# Designing a minibinder for a PTS EIIA domain

The target is a PTS EIIA type-2 domain-containing protein from Lactobacillaceae.

Target sequence: MITSCRQEDALTELERAVTQQHVIDKPIDQLVDDIKKREQLGSTEIYPGIMMPHINEPYVNQTTVVVTRFTQQAKLLGHSGIRAAIFVLTNGATDALAEFMHLLVDPRPFEYLLDRHHTNADVKNYFIKGGEN

Starting binder sequence: PPPKFKLRKYLNPDDDDDDDDEIIELYRLLVILNFFFDILKEDGKKYISLEDLLKEIEKGELYVDFNNPTYEELKELIEKLIERLEQ

The two are predicted to dock like this:
Amino acid sequence: MITSCRQEDALTELERAVTQQHVIDKPIDQLVDDIKKREQLGSTEIYPGIMMPHINEPYVNQTTVVVTRFTQQAKLLGHSGIRAAIFVLTNGATDALAEFMHLLVDPRPFEYLLDRHHTNADVKNYFIKGGEN
Amino acid sequence: PPPKFKLRKYLNPDDDDDDDDEIIELYRLLVILNFFFDILKEDGKKYISLEDLLKEIEKGELYVDFNNPTYEELKELIEKLIERLEQ
């Protein structure tokens, strides 16, 4: 499931999206802590200025992608100069992740995300449709 | 053990040449590979295991020099992993 894109604090937007859709069976602090622990093992910056923080935990009810964009470069998870974050929450491998992974192999989705002429709705539709339309 | 990579250490903002594009692409694929290792963490899931990946590499159907991987090597590996997820 792919959700909204915002231009503010990425962890706050993650919390809002996760809470509104009941994505996890644990308190949000557990999710944030697990994301921070994953980043300590190695950077999830997948494109210059774009991070892809992710977790794979049983408390995730459904595979969820949360795309956020900042109006200005920000610090996120100890990295400066970040312009966007793509949070990926899952409880295992799914066909939805395979479709999502096809998006990541090509640089165009990241260039699309960073182009501020695209609205949040444009970005959401782009990621839902696997990079077409 | 899965490789861990930092993207920003290899980017040179003063150099906007073709080399930067190749480095960016290489590192995107490495972050994708790390992501695969994270989702292969088995807790009742059966799509892909590290053992399956190693068997593909050992069969010579995938060739990756992890000390100096090329874009094409990593892309082919990742496409095989995605194909496995779809099955």

Every structure and outcome here is a computer prediction, and none has been confirmed by experiment.

## 1. Leu11Gln/Glu86Ser

In the binder's first helix, Leu11 rests on target Pro48. In its last, Glu86 touches target Ala98 and hydrogen-bonds to His102. How would Leu11Gln/Glu86Ser change the predicted interaction?

It likely wouldn't change it, and the starting design remains the incumbent, the best so far. Neither new residue keeps a steady hold on the target, which suggests that the original contacts contribute little.

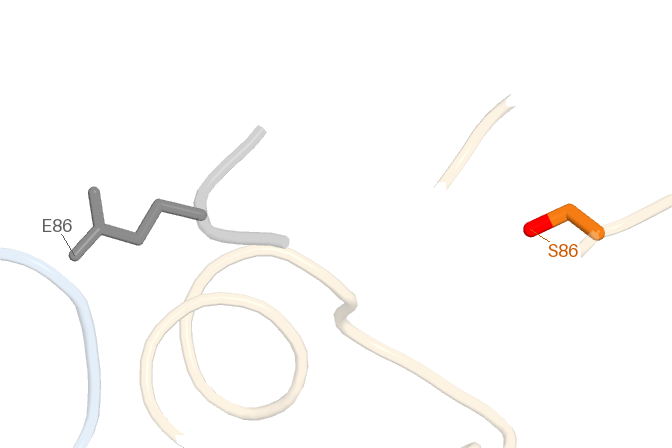
Glu86Ser, with the old binder overlaid on the new pose, the old side chain gray and the new one orange; target residues, blue in these close-ups, are too distant to appear. These views use one predicted model apiece and draw its polar contacts as dashes; the text follows the consensus of the predictions, so the two can differ.

## 2. Lys4Tyr/Lys45Arg

Binder Lys4, in the first helix, lies against target Leu41 and Gly42, near the like charge of Arg38. Binder Lys45 is a loop residue with no steady partner. What does Lys4Tyr/Lys45Arg do to predicted recognition of the target?

Recognition looks essentially the same, so the incumbent stays. The pose shifts, and neither new side chain engages the target. Any relief of charge repulsion may be offset by lost packing.

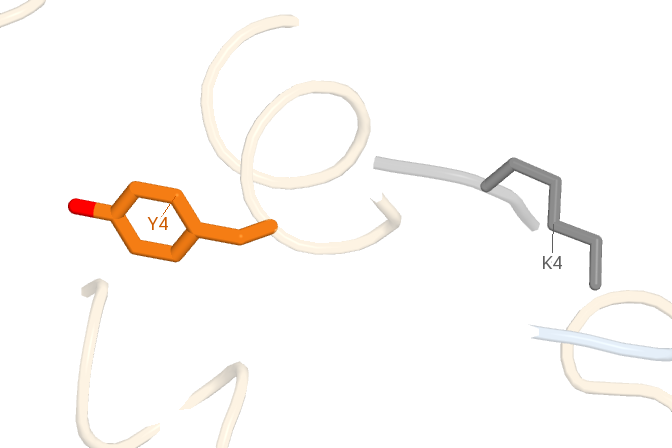
Lys4Tyr, with the old binder overlaid on the new pose and no target residue near enough to draw.

## 3. Leu11Met/Tyr47Asn

Binder Leu11 touches target Pro48, while the binder's loop residue Tyr47 lies on target Ala93 and Thr94. Is Leu11Met/Tyr47Asn predicted to bind worse than the incumbent?

No, it is about equivalent and is not adopted. Both positions lose their contacts, so Leu11 again looks dispensable, as does the Tyr47 ring in this pose.

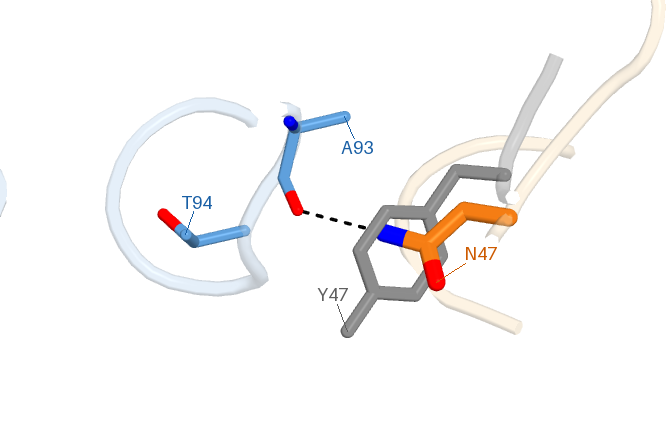
Tyr47Asn beside target Ala93 and Thr94.

## 4. Arg28Leu/Tyr47Leu

Arg28, in the binder's second helix, packs against target Ile46, Pro107 and Phe110 and hydrogen-bonds to the backbone of Leu104 and Val105. Binder Tyr47 touches target Ala93 and Thr94. What is the impact of Arg28Leu/Tyr47Leu on predicted binding strength?

It falls sharply, and the complex can no longer be modelled reliably. Since position 47 has just tolerated asparagine, Arg28 is the likelier loss: leucine has neither its reach nor its hydrogen-bond donors.

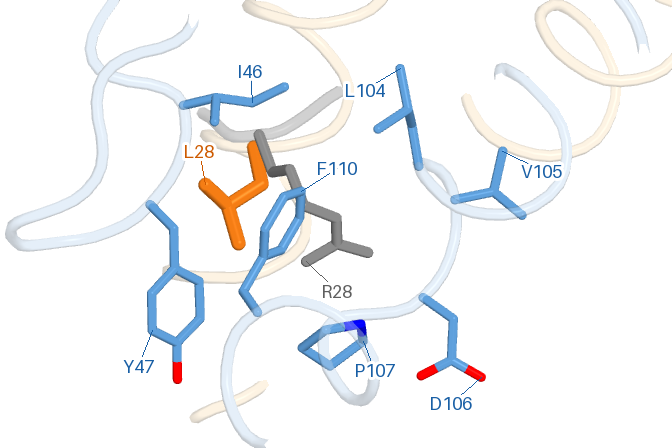
Arg28Leu with target Ile46, Leu104, Val105, Pro107 and Phe110.

## 5. Phe35Lys/Lys45Asp

Phe35, also in the binder's second helix, nestles among target Met52, His54, Val88 and Met101. Binder Lys45 has no steady contact. Does Lys45Asp together with Phe35Lys give better predicted affinity than the incumbent has?

No, affinity is expected to be poorer, and no dependable pose emerges. Placing a charge in a largely hydrophobic pocket is a plausible cause, though the charge reversal at position 45 may contribute.

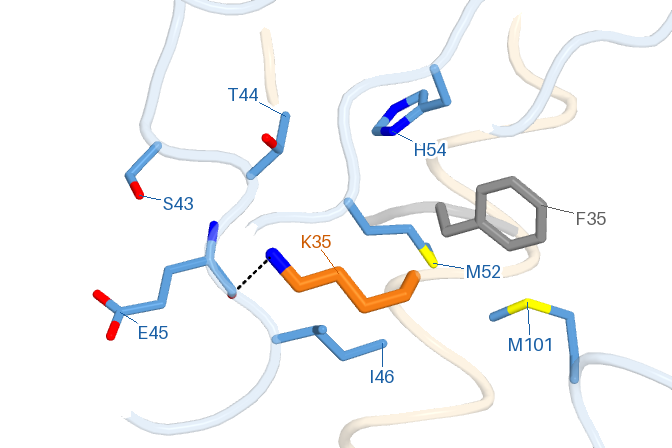
Phe35Lys with target Ile46, Met52, His54 and Met101.

## 6. Lys4Arg/Leu29Gln

Binder Lys4 sits on target Leu41 and Gly42 near Arg38, and Leu29 in the second helix just grazes target Val105. How would Lys4Arg/Leu29Gln change the modelled interaction?

It would weaken it, leaving the binder's placement uncertain. Arginine keeps a positive charge near target Arg38, and glutamine might disturb the binder's own packing, but the contacts do not settle the cause.

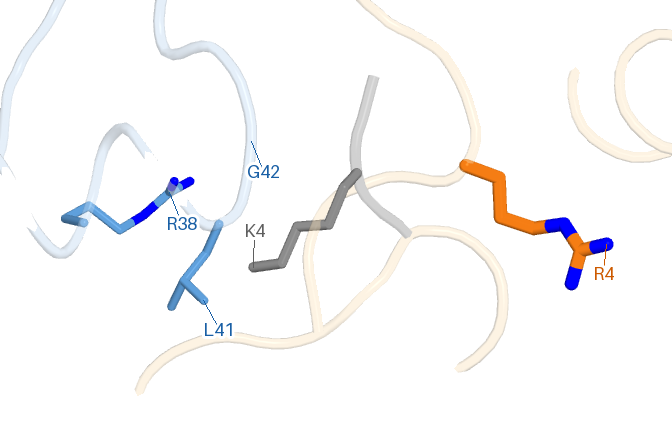
Lys4Arg, overlaid on the earlier pose, near target Arg38, Leu41 and Gly42.

## 7. Ile24Pro/Ile39Lys

At opposite ends of the binder's second helix, Ile24 touches target Tyr47 and Pro48, while Ile39 touches target Leu97 and hydrogen-bonds through its backbone to Asn56. How does Ile24Pro/Ile39Lys affect predicted recognition?

Recognition suffers, and the model finds no convincing pose. Either substitution could be responsible: proline can distort a helix, and lysine brings a charge to a nonpolar contact.

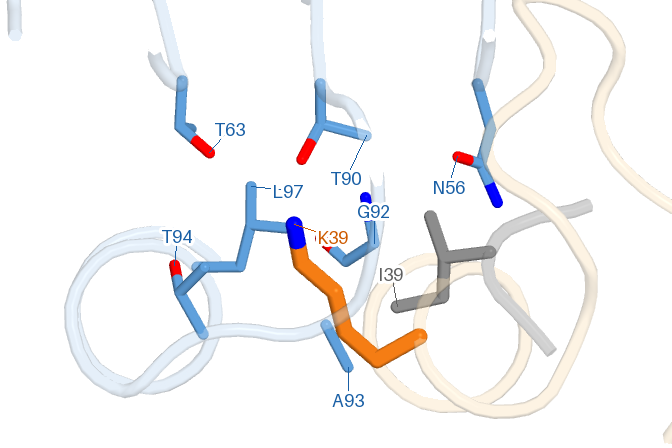
Ile39Lys, overlaid on the earlier pose, near target Asn56, Ala93 and Leu97.

## 8. Phe35Leu/Glu86Leu

Binder Phe35 occupies the pocket formed by target Met52, His54, Val88 and Met101, and binder Glu86 meets target Ala98 and His102. Is Phe35Leu/Glu86Leu predicted to bind worse than the incumbent?

Yes, it is worse, again without a trustworthy pose. Serine was tolerated at position 86, so suspicion falls on position 35. Hydrophobicity alone may not suffice where a broad, flat ring used to sit.

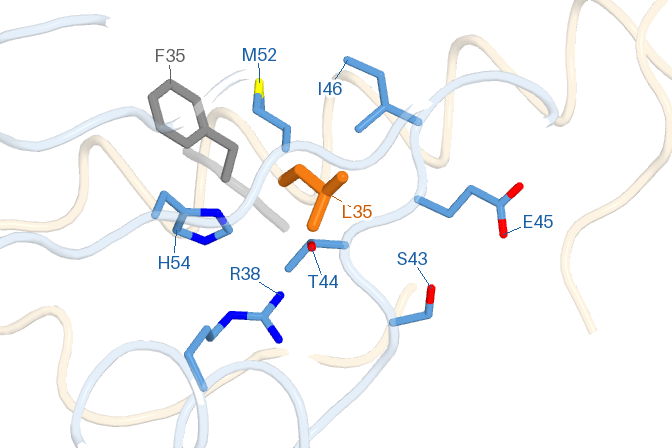
Phe35Leu with target Thr44, Ile46, Met52 and His54.

## 9. Lys4Tyr/Ile32Leu

Binder Lys4 lies on target Leu41 and Gly42, close to Arg38. Midway along the binder's second helix, Ile32 touches target Leu104. What is the impact of Lys4Tyr/Ile32Leu on predicted binding strength?

It increases greatly, and this variant becomes the incumbent. Leu32 reaches target Ile46 and Val105 as well as Leu104, while Tyr4 has no steady contact. The pose shifts, bringing binder Asp43 onto target Pro58 and binder Tyr47 onto target Arg38.

Leucine branches farther from the backbone than isoleucine and may fit this hydrophobic patch better. Lys4Tyr brought no gain in variant 2, which points toward Leu32, although neither substitution is tested alone.

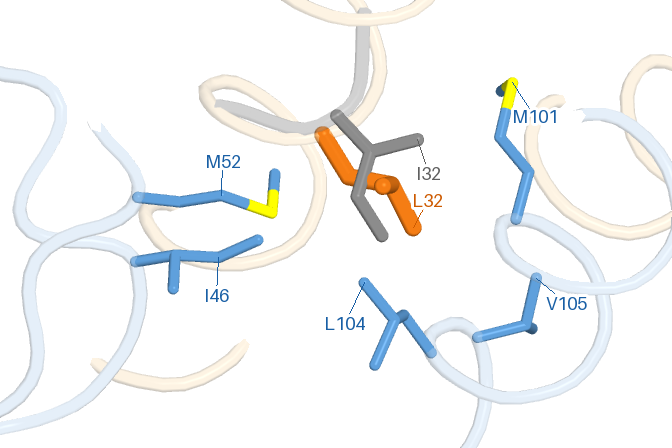
Ile32Leu with target Ile46, Met52, Met101, Leu104 and Val105.

## 10. Ile39Val/Glu86Lys

In the new incumbent, Ile39 packs against target Ala93 and Leu97 and keeps its backbone bond to Asn56. Binder Glu86 no longer has a steady partner. Does Ile39Val/Glu86Lys give better predicted affinity?

Yes, it does, and both substitutions are carried forward. Val39 keeps the same partners and Lys86 finds none, so the local contacts do not explain the gain. Elsewhere, binder Pro3 settles on target Ser43 and Glu45, and binder Tyr27 hydrogen-bonds to the Ser43 backbone, while Leu32 leaves target Ile46. The smaller valine may let the helix seat differently.

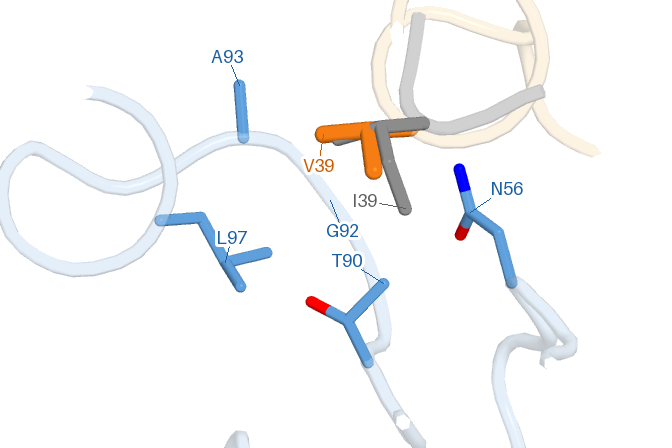
Ile39Val with target Asn56, Ala93 and Leu97.

## 11. Phe35Ala/Tyr47Phe

Binder Phe35 now touches target Phe100 along with its earlier pocket partners. Binder Tyr47 lies on target Arg38 and Leu41 and hydrogen-bonds to Glu57 and the Asn56 backbone. How would Phe35Ala/Tyr47Phe change the predicted interaction?

It would weaken it greatly. Ala35 only skims the pocket, and the pose shifts. Phe47, lacking the hydroxyl, loses the hydrogen bonds and moves to target Ala93. An underfilled pocket would fit the earlier results at position 35, but both substitutions remove contacts.

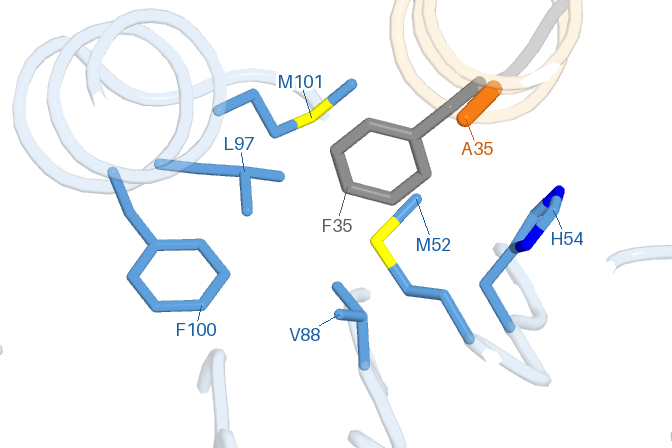
Phe35Ala with target Met52, His54, Val88, Phe100 and Met101.

## 12. Ile24Arg/Leu29His

Binder Ile24 rests on target Pro48, and binder Leu29 brushes target Val105. What happens to predicted recognition with Ile24Arg/Leu29His?

It suffers badly. Arg24 still touches Pro48, and His29 both packs against Val105 and hydrogen-bonds to its backbone. Yet the pose shifts, pulling binder Arg28 off target Pro107 and binder Pro3 off Ser43 and Glu45. The new bond may come at the expense of the wider fit.

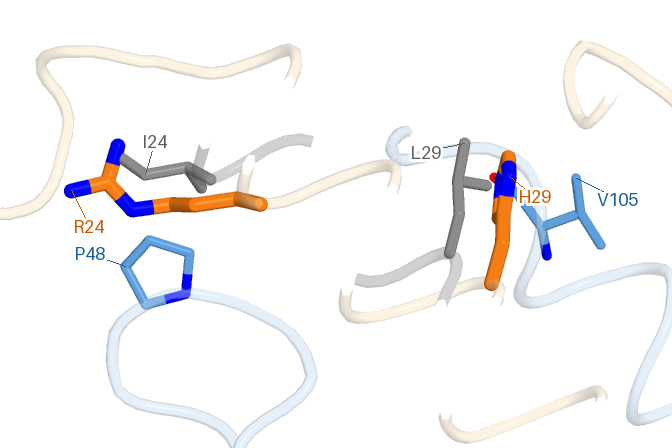
Ile24Arg and Leu29His with target Pro48 and Val105.

## 13. Leu32Tyr/Leu74Phe

Binder Leu32 packs against target Leu104 and Val105, and Leu74, in the binder's last helix, also touches Val105. Is Leu32Tyr/Leu74Phe predicted to bind worse than the incumbent?

Yes, far worse. Tyr32 adds target Ile46 and Met101 as partners and bonds to the Met101 backbone, but Phe74 loses contact. Binder Phe35 also leaves target Phe100, and the Tyr27 bond to target Ser43 disappears. The larger rings may prop the surfaces apart.

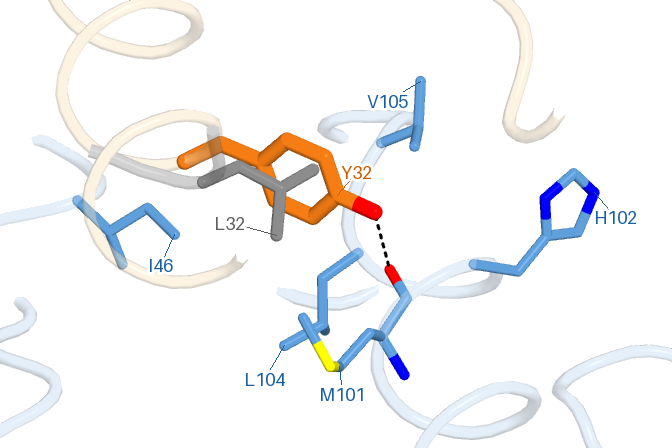
Leu32Tyr with target Ile46, Met101, Leu104 and Val105.

## 14. Tyr27Arg/Leu32Met

In the binder's second helix, Tyr27 hydrogen-bonds to the backbone of target Ser43, and Leu32 sits on target Leu104 and Val105. What is the impact of Tyr27Arg/Leu32Met on predicted binding strength?

It drops steeply. Met32 keeps leucine's partners and adds target Met101, whereas Arg27 merely grazes target Glu45. The Ser43 bond and binder Pro3's contacts are gone. Those losses could explain the drop, though methionine's greater flexibility may also cost something.

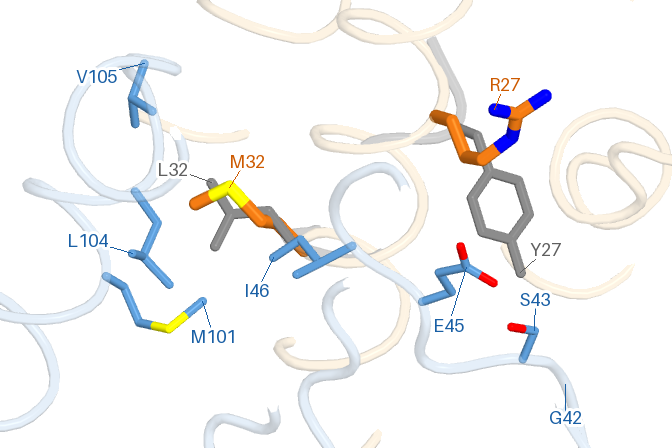
Leu32Met and Tyr27Arg with target Ser43, Glu45, Met101, Leu104 and Val105.

## 15. Tyr27Leu/Asn34Asp

Binder Tyr27 bonds to the target's Ser43 backbone, and Asn34, farther along the same helix, bonds to target Arg38. Does Tyr27Leu/Asn34Asp give better predicted affinity than the incumbent has?

No, it is expected to be much poorer. Asp34 forms a salt bridge with Arg38, but Leu27 has no steady contact, the pose shifts, and binder Pro3 lets go. The new charge pair apparently cannot make up for these changes, and Tyr27 again looks valuable.

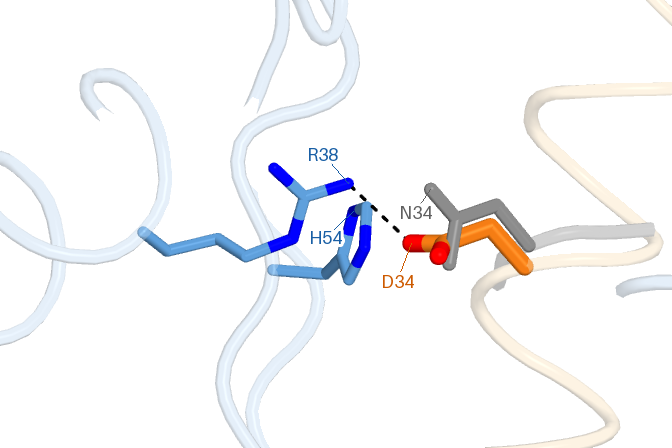
Asn34Asp with target Arg38 and His54.

## 16. Tyr47Lys/Leu50Ile

Binder Tyr47 packs against target Arg38 and Leu41 and bonds to Asn56 and Glu57. Leu50, in the binder's third helix, shares a backbone hydrogen bond with target Leu41. How would Tyr47Lys/Leu50Ile change the predicted interaction?

It likely wouldn't change it, and the incumbent stands. Lys47 retains only Leu41, while Ile50 keeps the backbone bond and adds packing on target Gly42. Unless that packing compensates, the hydrogen bonds of Tyr47 seem expendable, which makes Phe35Ala the likelier culprit in variant 11.

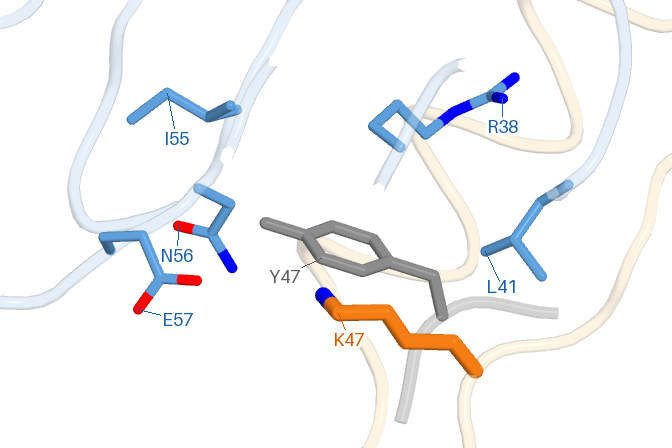
Tyr47Lys with target Arg38, Leu41, Asn56 and Glu57.

## 17. Tyr27Phe/Val39Thr

Binder Tyr27 bonds to the backbone of target Ser43. Binder Val39 touches target Ala93 and Leu97, with a backbone bond to Asn56. How does Tyr27Phe/Val39Thr affect predicted recognition?

Recognition suffers greatly. Phe27 loses the hydrogen bond and only brushes target Glu45, and binder Pro3 again disengages. Thr39 keeps Asn56 and Leu97 and gains a backbone bond to Ala93. The missing tyrosine hydroxyl is an explanation that fits every replacement at position 27, although a polar threonine beside Leu97 could also hurt.

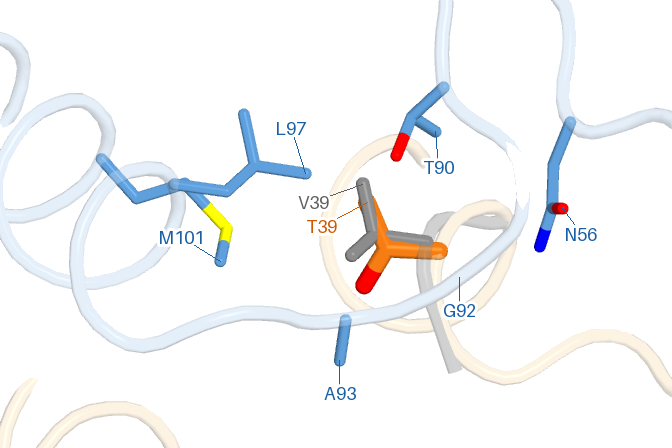
Val39Thr with target Asn56, Ala93, Leu97 and Met101.

## What the target wants from a binder

The best design is variant 10, which carries Lys4Tyr/Ile32Leu/Ile39Val/Glu86Lys. It has a confidently modelled interface and is predicted to bind far better than the starting design.

Final binder sequence: PPPYFKLRKYLNPDDDDDDDDEIIELYRLLVLLNFFFDVLKEDGKKYISLEDLLKEIEKGELYVDFNNPTYEELKELIEKLIERLKQ

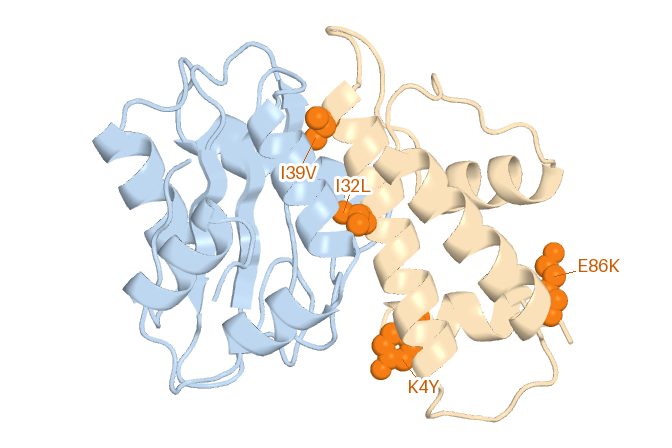
The final complex, with the target pale blue, the binder pale orange and the side chains that differ from the start as orange spheres.

The predictions favor an interface carried by the binder's second helix, though paired substitutions leave each residue's share an inference. They favor phenylalanine at 35 for the pocket around target Met52, His54 and Met101, leucine at 32 against target Leu104 and Val105, and a compact nonpolar valine at 39 beside target Leu97.

Around that core, they favor side chains that can bond to the target's backbone: Arg28 to Leu104 and Val105, and Tyr27 to Ser43. Binder Asp38 pairs with target Arg38 and His54, and Val31 packs on target Thr44 and Ile46, but neither is tested. Binder positions 11, 47 and 86 appear more forgiving.

The predictions argue against shrinking or charging position 35, enlarging 32, removing the hydrogen-bonding groups at 27 and 28, or replacing the nonpolar residues at 24 and 29 with proline or polar ones. A new hydrogen bond or salt bridge appears to be worth little when the rest of the interface loosens.